The target is a DUF2147 domain-containing protein from Pedobacter, or possibly one domain of it. Its binding site spans several β-strands and adjoining loops, where hydrophobic side chains lie among lysines.

Target sequence: MKSLLTTILVFLTSFASQAGNNSTDYKKNFNLSHNGNDILGHWRSAHGSGKIEIYKKGEKFFGKLIWLKTPNDENGKPLTDIKNPDEALRNRPIMGLEIFRDLAYKGNNTWGGGTVYDPKSGKTYNCQMSLQSERELDIRAFFGIALIGKTETWTRVD

Starting 65-residue minibinder: MEFTEEQKEVLKNVDQDKLADIGDYEDYKSVLLGLGFNEEQAEYLWEYMQELKHIREFLKNGYPQ

Predicted complex (target, then binder):
């Protein structure tokens, strides 16, 4: 009983953090993308420690690291892809790495079917994106079933 | 693994970060059983919930410190 009430309250808190969806509904309705190109460009991570460039190859969307707040290791050397499961790739730099791949536009300002690679863990996750406004991009990463994952909002950089 | 539509709605609506921060498996299982999952489902979700900690850090920082 108490655990269920706590879970409900936690859910309501999460739903309250989604309350901004009502104010962004007007922006989404006015800014619906026809071809998915509205995510092209530069985006800053939720806490500002990294930036990516989203670009298009054919009909799919990709993203590469273009800036890191902390680009070097403790010895002053550029961070490398040391955790990659492919040993042959471990010496490549993380800067410039194409971490988002193969996202397809699904309509209604959503992209899916792609992946995101996390060089810190060496793991690849399924990835979805949703444009909430001209300047706010929700990025969801998940492993296993699609309902278990995390979404964070990244912001456009001019 | 199969989930009922009611169970899927629960997963969509819970605070998955708080679930993932439960470090004791027996406490985690007790919570999931109370939410209407069986033991096999709770064990399955436990395995995937551990990945949320890594995903959370990655998405917040964009990439590494």
């Amino acid at each position: 009983m108490k655990s269920l009430l706590t879970t409900i309250l936690v859910f309501l808190t999460s739903f309250a953090s989604q309350a901004g969806n009502n104010s962004t509904d007007y922006k989404k309705n006015f800014n619906l993308s026809h071809n998915g190109n509205d995510i092209l460009g530069h985006w800053r991570s939720a806490h500002g420690s990294g930036k990516i460039e989203i670009y298009k190859k054919g009909e799919k969307f990709f993203g590469k690291l273009i800036w890191l707040k902390t680009p070097n290791d403790e010895n002053g050397k550029p961070l490398t892809d040391i955790k990659n499961p492919d040993e042959a790739l471990r010496n490549r730099p993380i800067m410039g790495l194409e971490i988002f791949r193969d996202l397809a536009y699904k309509g209604n300002n959503t992209w899916g079917g792609g992946t995101v690679y996390d060089p810190k863990s060496g793991k690849t996750y399924n990835c979805q994106m949703s444009l909430q406004s001209e300047r706010e991009l929700d990025i969801r990463a998940f492993f296993g079933i699609a309902l278990i994952g995390k979404t964070e909002t990244w912001t456009r950089v001019d | 693994m199969e989930f009922t539509e009611e169970q899927k709605e629960v997963l969509k609506n819970v605070d998955q970060d708080k679930l993932a921060d439960i470090g004791d498996y027996e406490d985690y299982k007790s919570v999931l059983l109370g939410l209407g999952f069986n033991e096999e489902q709770a064990e399955y979700l436990w395995e995937y919930m551990q990945e949320l900690k890594h995903i959370r850090e990655f998405l917040k920082n964009g990439y590494p410190q």

All structures and binding effects here are computed and, however plausible, have not been measured.

Initially, binder helices 1 and 2 meet the target loop around L147 and I148. Helix 4 runs past target F143, Y125 and K150, and the binder's tail reaches target K120 and T70. Substitutions are always in the binder, and each variant is compared with its parent, the best design so far.

## Variant 1

D15Y/Q16F/K18G is predicted to destabilize the complex. Binder D15 and K18 only graze the target, whereas Q16 hydrogen-bonds to the backbone of target L147 and G149. Phenylalanine cannot make these bonds, a likely cost, although the variant has no reliable pose to confirm it.

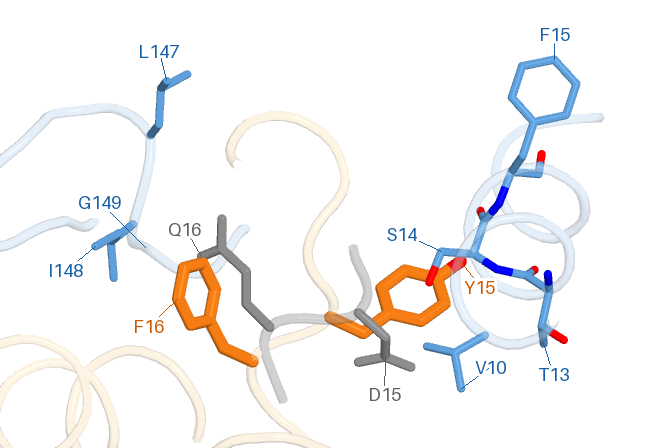
Q16F/D15Y overlaid on the parent's pose near target V10, L147 and G149, with old side chains gray, new ones orange and target residues blue. Only one of the repeated predictions is pictured each time, with dashes for its possible hydrogen bonds; the text goes by what most predictions agree on, which may be fewer bonds.

## Variant 2

With K8L/L52Q/F58Y, predicted affinity falls. In the parent, L52 rests against target I148 and G149, and F58 against target I99, V116 and D118. Added polar groups may suit these largely nonpolar patches poorly, but the new arrangement is uncertain.

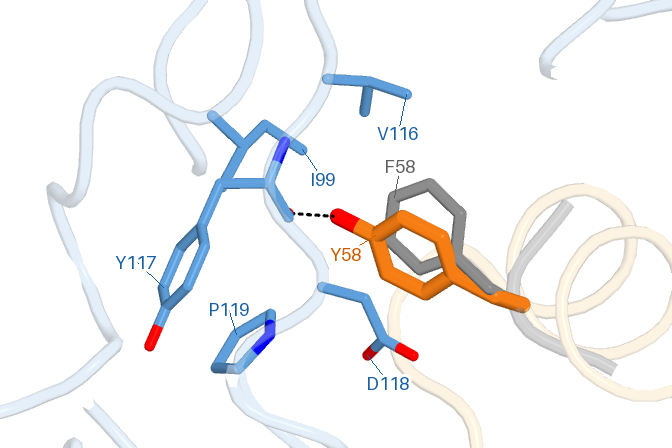
F58Y beside target I99, V116 and D118.

## Variant 3

E51M leaves predicted affinity about the same and is not retained. Methionine gives up a salt bridge to target K123, keeps packing against K123 and F143, and adds Y125. The extra nonpolar contact may offset the lost charge pair.

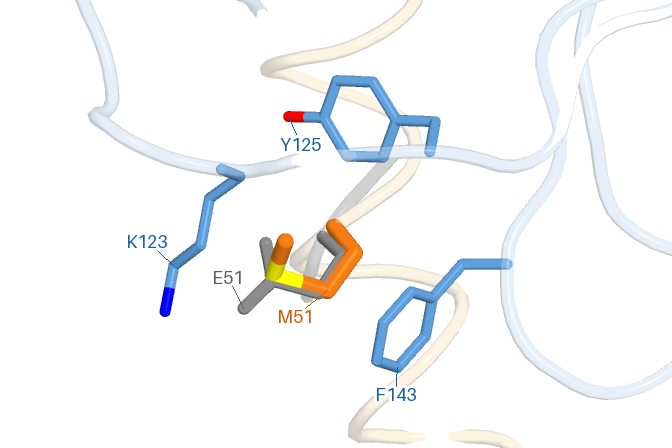
E51M among target K123, Y125 and F143.

## Variant 4

E51K/I55V/L59I lowers predicted affinity, and no dependable pose emerges. Lysine would put a like charge beside target K123, valine shortens the side chain touching target Y125 and A141, and isoleucine shifts a branch near target I139 and K150. Any of these could contribute.

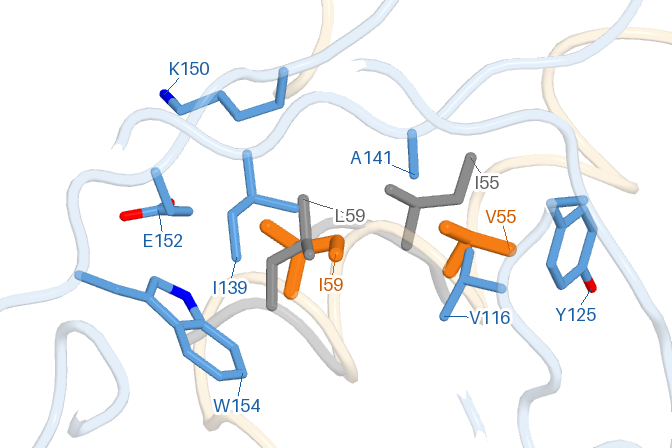
L59I/I55V near target Y125, I139, A141 and K150.

## Variant 5

L52Y is predicted to stabilize the complex, and this variant becomes the parent. The helix 4 tyrosine keeps leucine's contacts with target I148 and G149 and extends to K150. Its larger ring plausibly covers this stretch better, outweighing the loss of binder I55's contact with target K150 and of binder Q65's hydrogen bond to target T70.

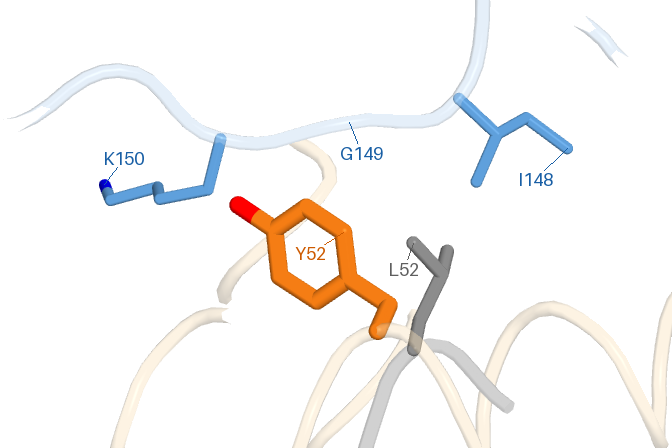
L52Y against target I148, G149 and K150.

## Variant 6

With V14F/Q16E/L59I, predicted affinity falls sharply. Glutamate lacks the amide donor of binder Q16, which bonds to the target backbone at L147 and G149. L59I again reshapes a helix 4 contact, and V14F adds bulk near target F11. Without a trustworthy pose, the cause stays unresolved.

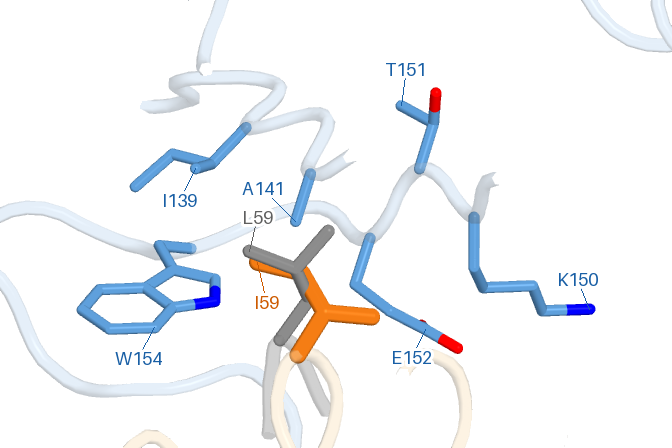
L59I near target I139, K150, E152 and W154.

## Variant 7

L11E/Y52F/Y63H is predicted to destabilize the complex severely. It introduces a charge near target L147, removes a hydroxyl near target K150, and puts a smaller, polar ring where the tail meets target L68. The binder cannot be placed with confidence, so these are only possible explanations.

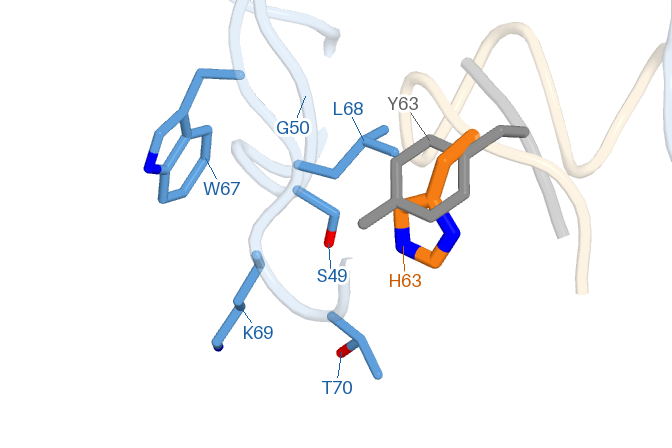
Y63H near target S49, G50 and L68.

## Variant 8

With Y48H/Y63F, predicted affinity rises, and both substitutions carry forward. Binder Y63 lay against target L68, whereas F63 also reaches target G50, L65, I99 and W154, and its backbone hydrogen-bonds to target S49. Binder H48 keeps target F143 but loses G144, I145 and I148. Better burial of the hydroxyl-free ring at 63 is plausible, though neither substitution is tested alone.

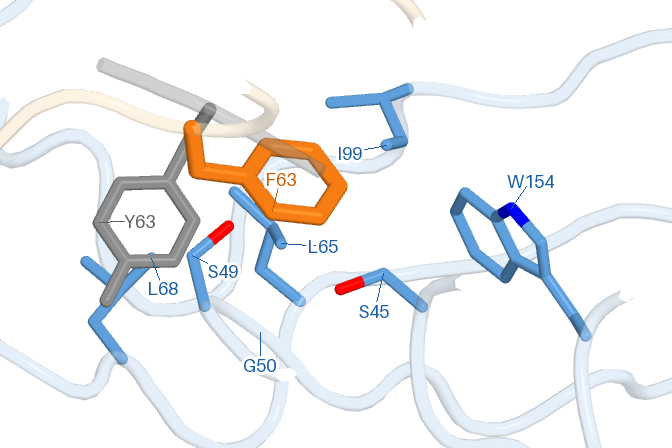
Y63F among target L65, L68, I99 and W154.

## Variant 9

N61L makes little difference to predicted affinity, so the parent stands. Where asparagine skimmed target H47 and S49, leucine settles against S45, G50, L65 and W154. However, binder F63 loses its contacts with target S49, G50 and I99, suggesting that the two tail residues compete for one surface.

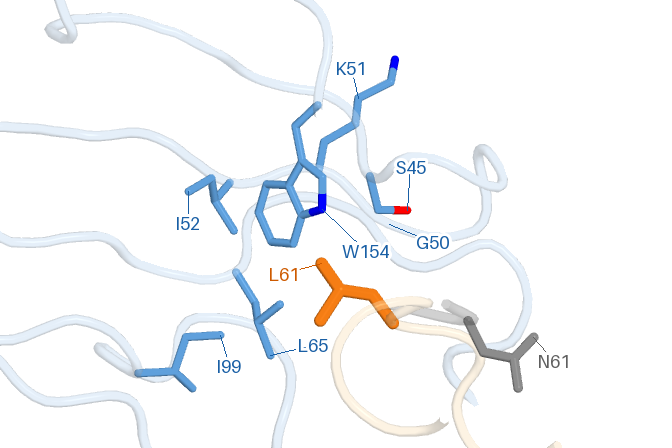
N61L near target S45, L65 and W154, with the parent overlaid on the new pose.

## Variant 10

E51M/E57D/N61L is predicted to stabilize the complex greatly, giving a new parent. Binder M51 lies against target K123, Y125 and F143, and binder L61 again reaches target W154. D57 on helix 4 forms a salt bridge with target K120, which the longer glutamate only brushed. E51M and N61L were each about neutral earlier, so the gain may reflect D57 or the combination.

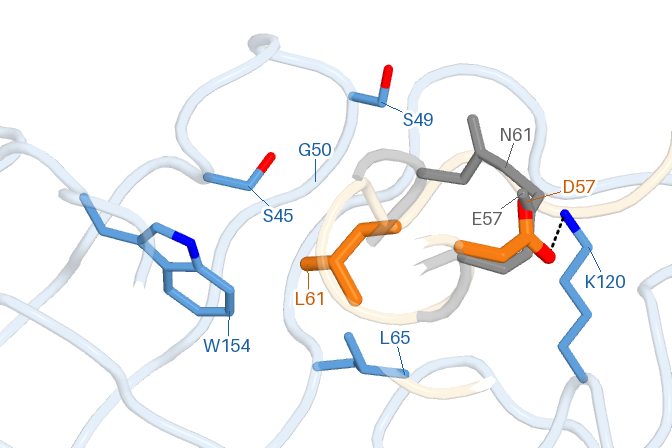
N61L/E57D near target L65, K120 and W154, with the parent overlaid on the new pose.

## Variant 11

L61I/G62E/P64Q raises predicted affinity, and all three tail substitutions are kept. Binder I61 holds target S45, G50 and W154 while ceding L65 to binder F63. E62 adds a hydrogen bond to target S49. Q64 packs against target T70 and L79, which proline scarcely reached, and bonds to the backbone of target N72. Both the added bonds and the redistributed packing may help.

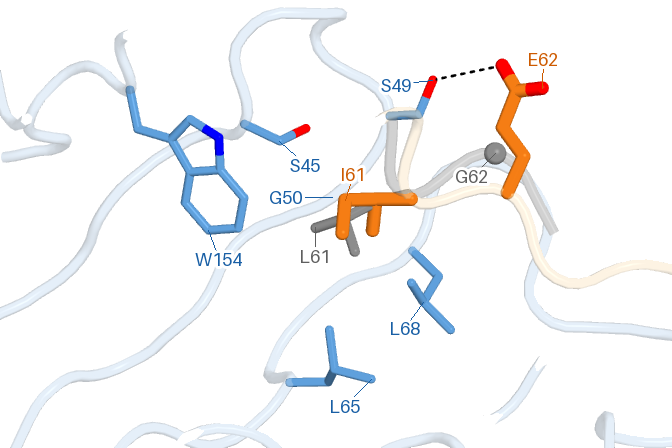
L61I/G62E near target S45, S49, G50 and W154.

## Variant 12

With M51E/K60Y/Q64P, predicted affinity falls steeply. Binder position 51 loses target K123 and Y125, Y60 hardly reaches target H47, and proline forfeits the hydrogen bond to target N72. The salt bridge from binder D57 to target K120 also disappears, so the penalty probably has several sources.

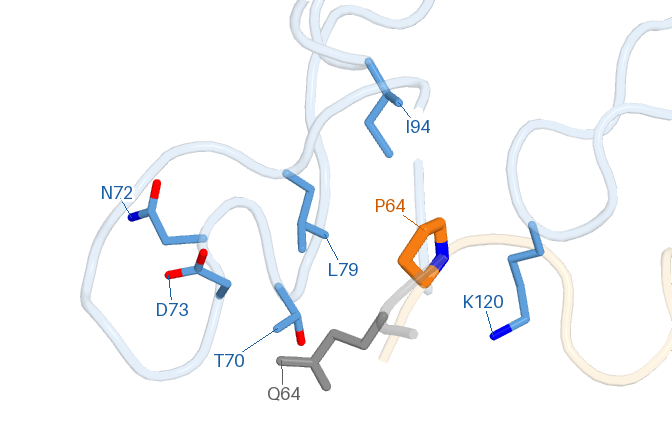
Q64P near target T70, N72 and L79.

## Variant 13

E47K/M51S is predicted to destabilize the complex. Binder E47 touched target F143, but lysine finds no lasting partner. Serine at 51 keeps target F143 and appears too short for K123 and Y125. Thinner packing along helix 4 is a reasonable explanation.

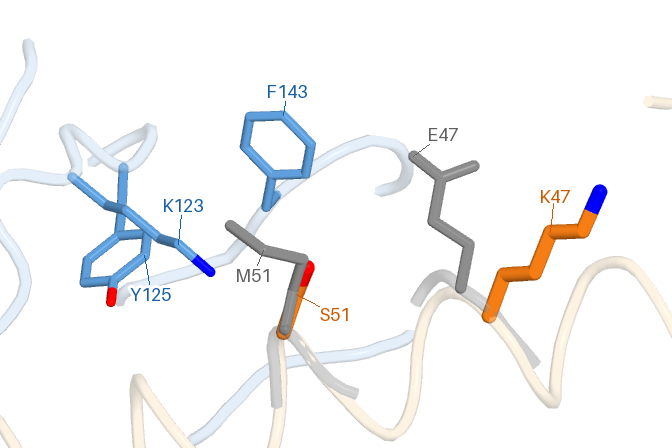
M51S/E47K beside target K123, Y125 and F143.

## Variant 14

M51A/I55D/F63Y brings a large fall in predicted affinity and leaves the pose uncertain. Alanine removes most of methionine's packing surface, aspartate puts a charge where isoleucine met target Y125, A141 and F142, and tyrosine returns a hydroxyl near target L65 and L68. Each could disrupt nonpolar packing.

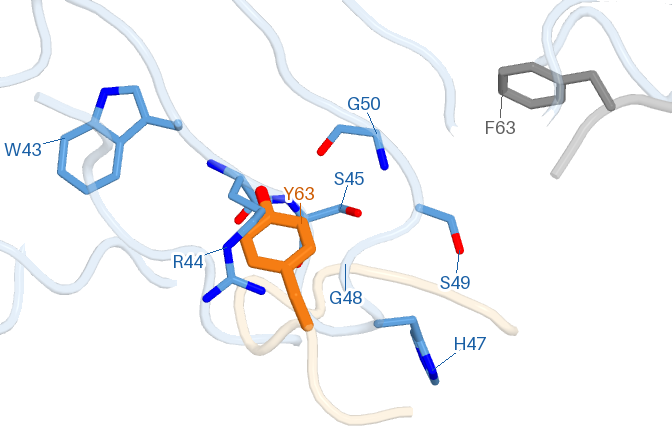
F63Y overlaid on the parent's pose, with target S45, H47 and S49.

## Variant 15

Y44M/F58K/L59Q is predicted to destabilize the complex strongly. Binder Y44 is peripheral, but F58 nestles among target I99, V116, P119 and Y125, and L59 lies along target K150 and E152. Burying charged or polar groups there is probably costly, though no reliable pose shows it.

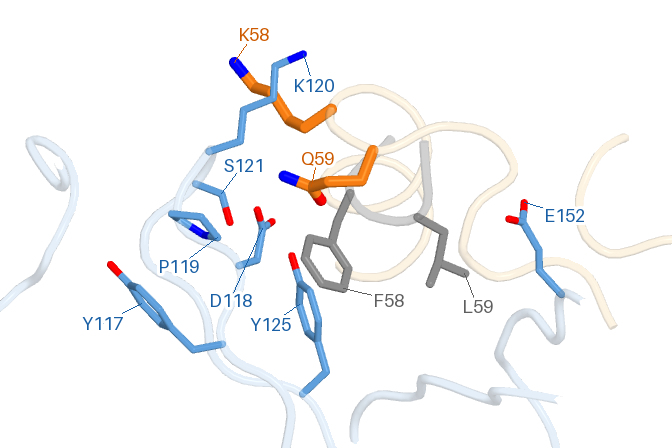
F58K/L59Q overlaid on the parent's pose near target P119, Y125 and E152.

## Variant 16

With M51F/L59N, predicted affinity falls markedly. A rigid ring may fit target K123, Y125 and F143 less well than flexible methionine, while asparagine offers less nonpolar surface to target K150 and E152. The modelled placement is too uncertain to distinguish these explanations.

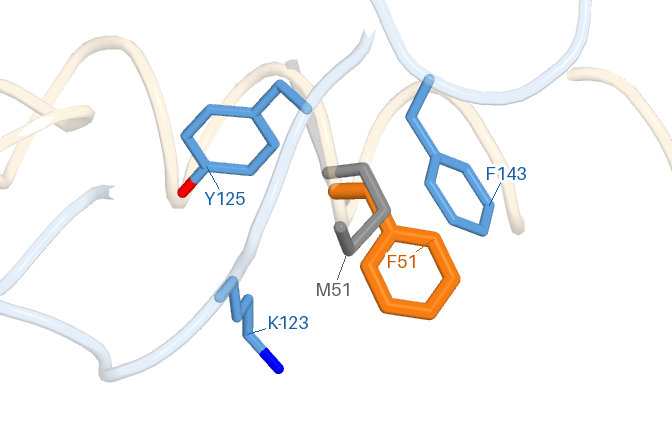
M51F overlaid on the parent's pose near target K123, Y125 and F143.

## Final design and target preferences

The best design is variant 11, carrying Y48H/E51M/L52Y/E57D/N61I/G62E/Y63F/P64Q. Its interface is confidently modelled, and its predicted affinity is far above that of the start.

Final sequence: MEFTEEQKEVLKNVDQDKLADIGDYEDYKSVLLGLGFNEEQAEYLWEHMQMYKHIRDFLKIEFQQ

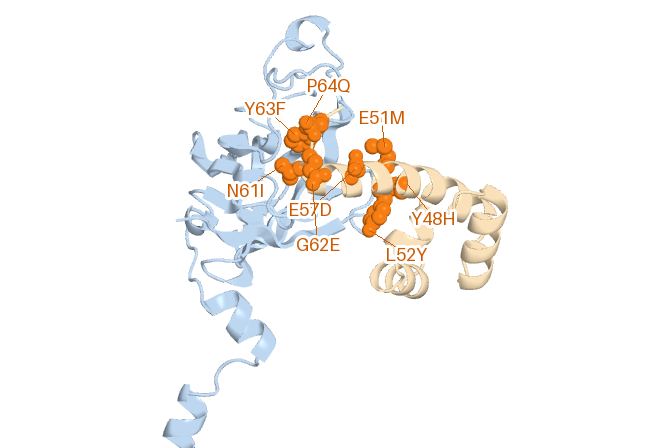
The final complex, with the target pale blue, the binder pale orange and side chains that differ from the start as orange spheres.

The predictions favor a largely hydrophobic face on binder helix 4: methionine at 51 and isoleucine at 55 against target Y125, tyrosine at 52 across target I148 to K150, phenylalanine at 58 by target I99 and V116, and leucine at 59. In the tail, they favor an aliphatic residue at 61 near target W154 and phenylalanine at 63 near target L65 and L68. Polar contacts flank this core, with binder Q16 and Q64 bonding to the target backbone, D57 pairing with target K120, and E62 bonding to target S49.

The predictions disfavor replacing binder Q16, shrinking M51, or adding polarity or charge at 55, 58 and 59. Only L52Y shows a predicted gain on its own, so the other preferences are inferred from combined substitutions and modelled contacts.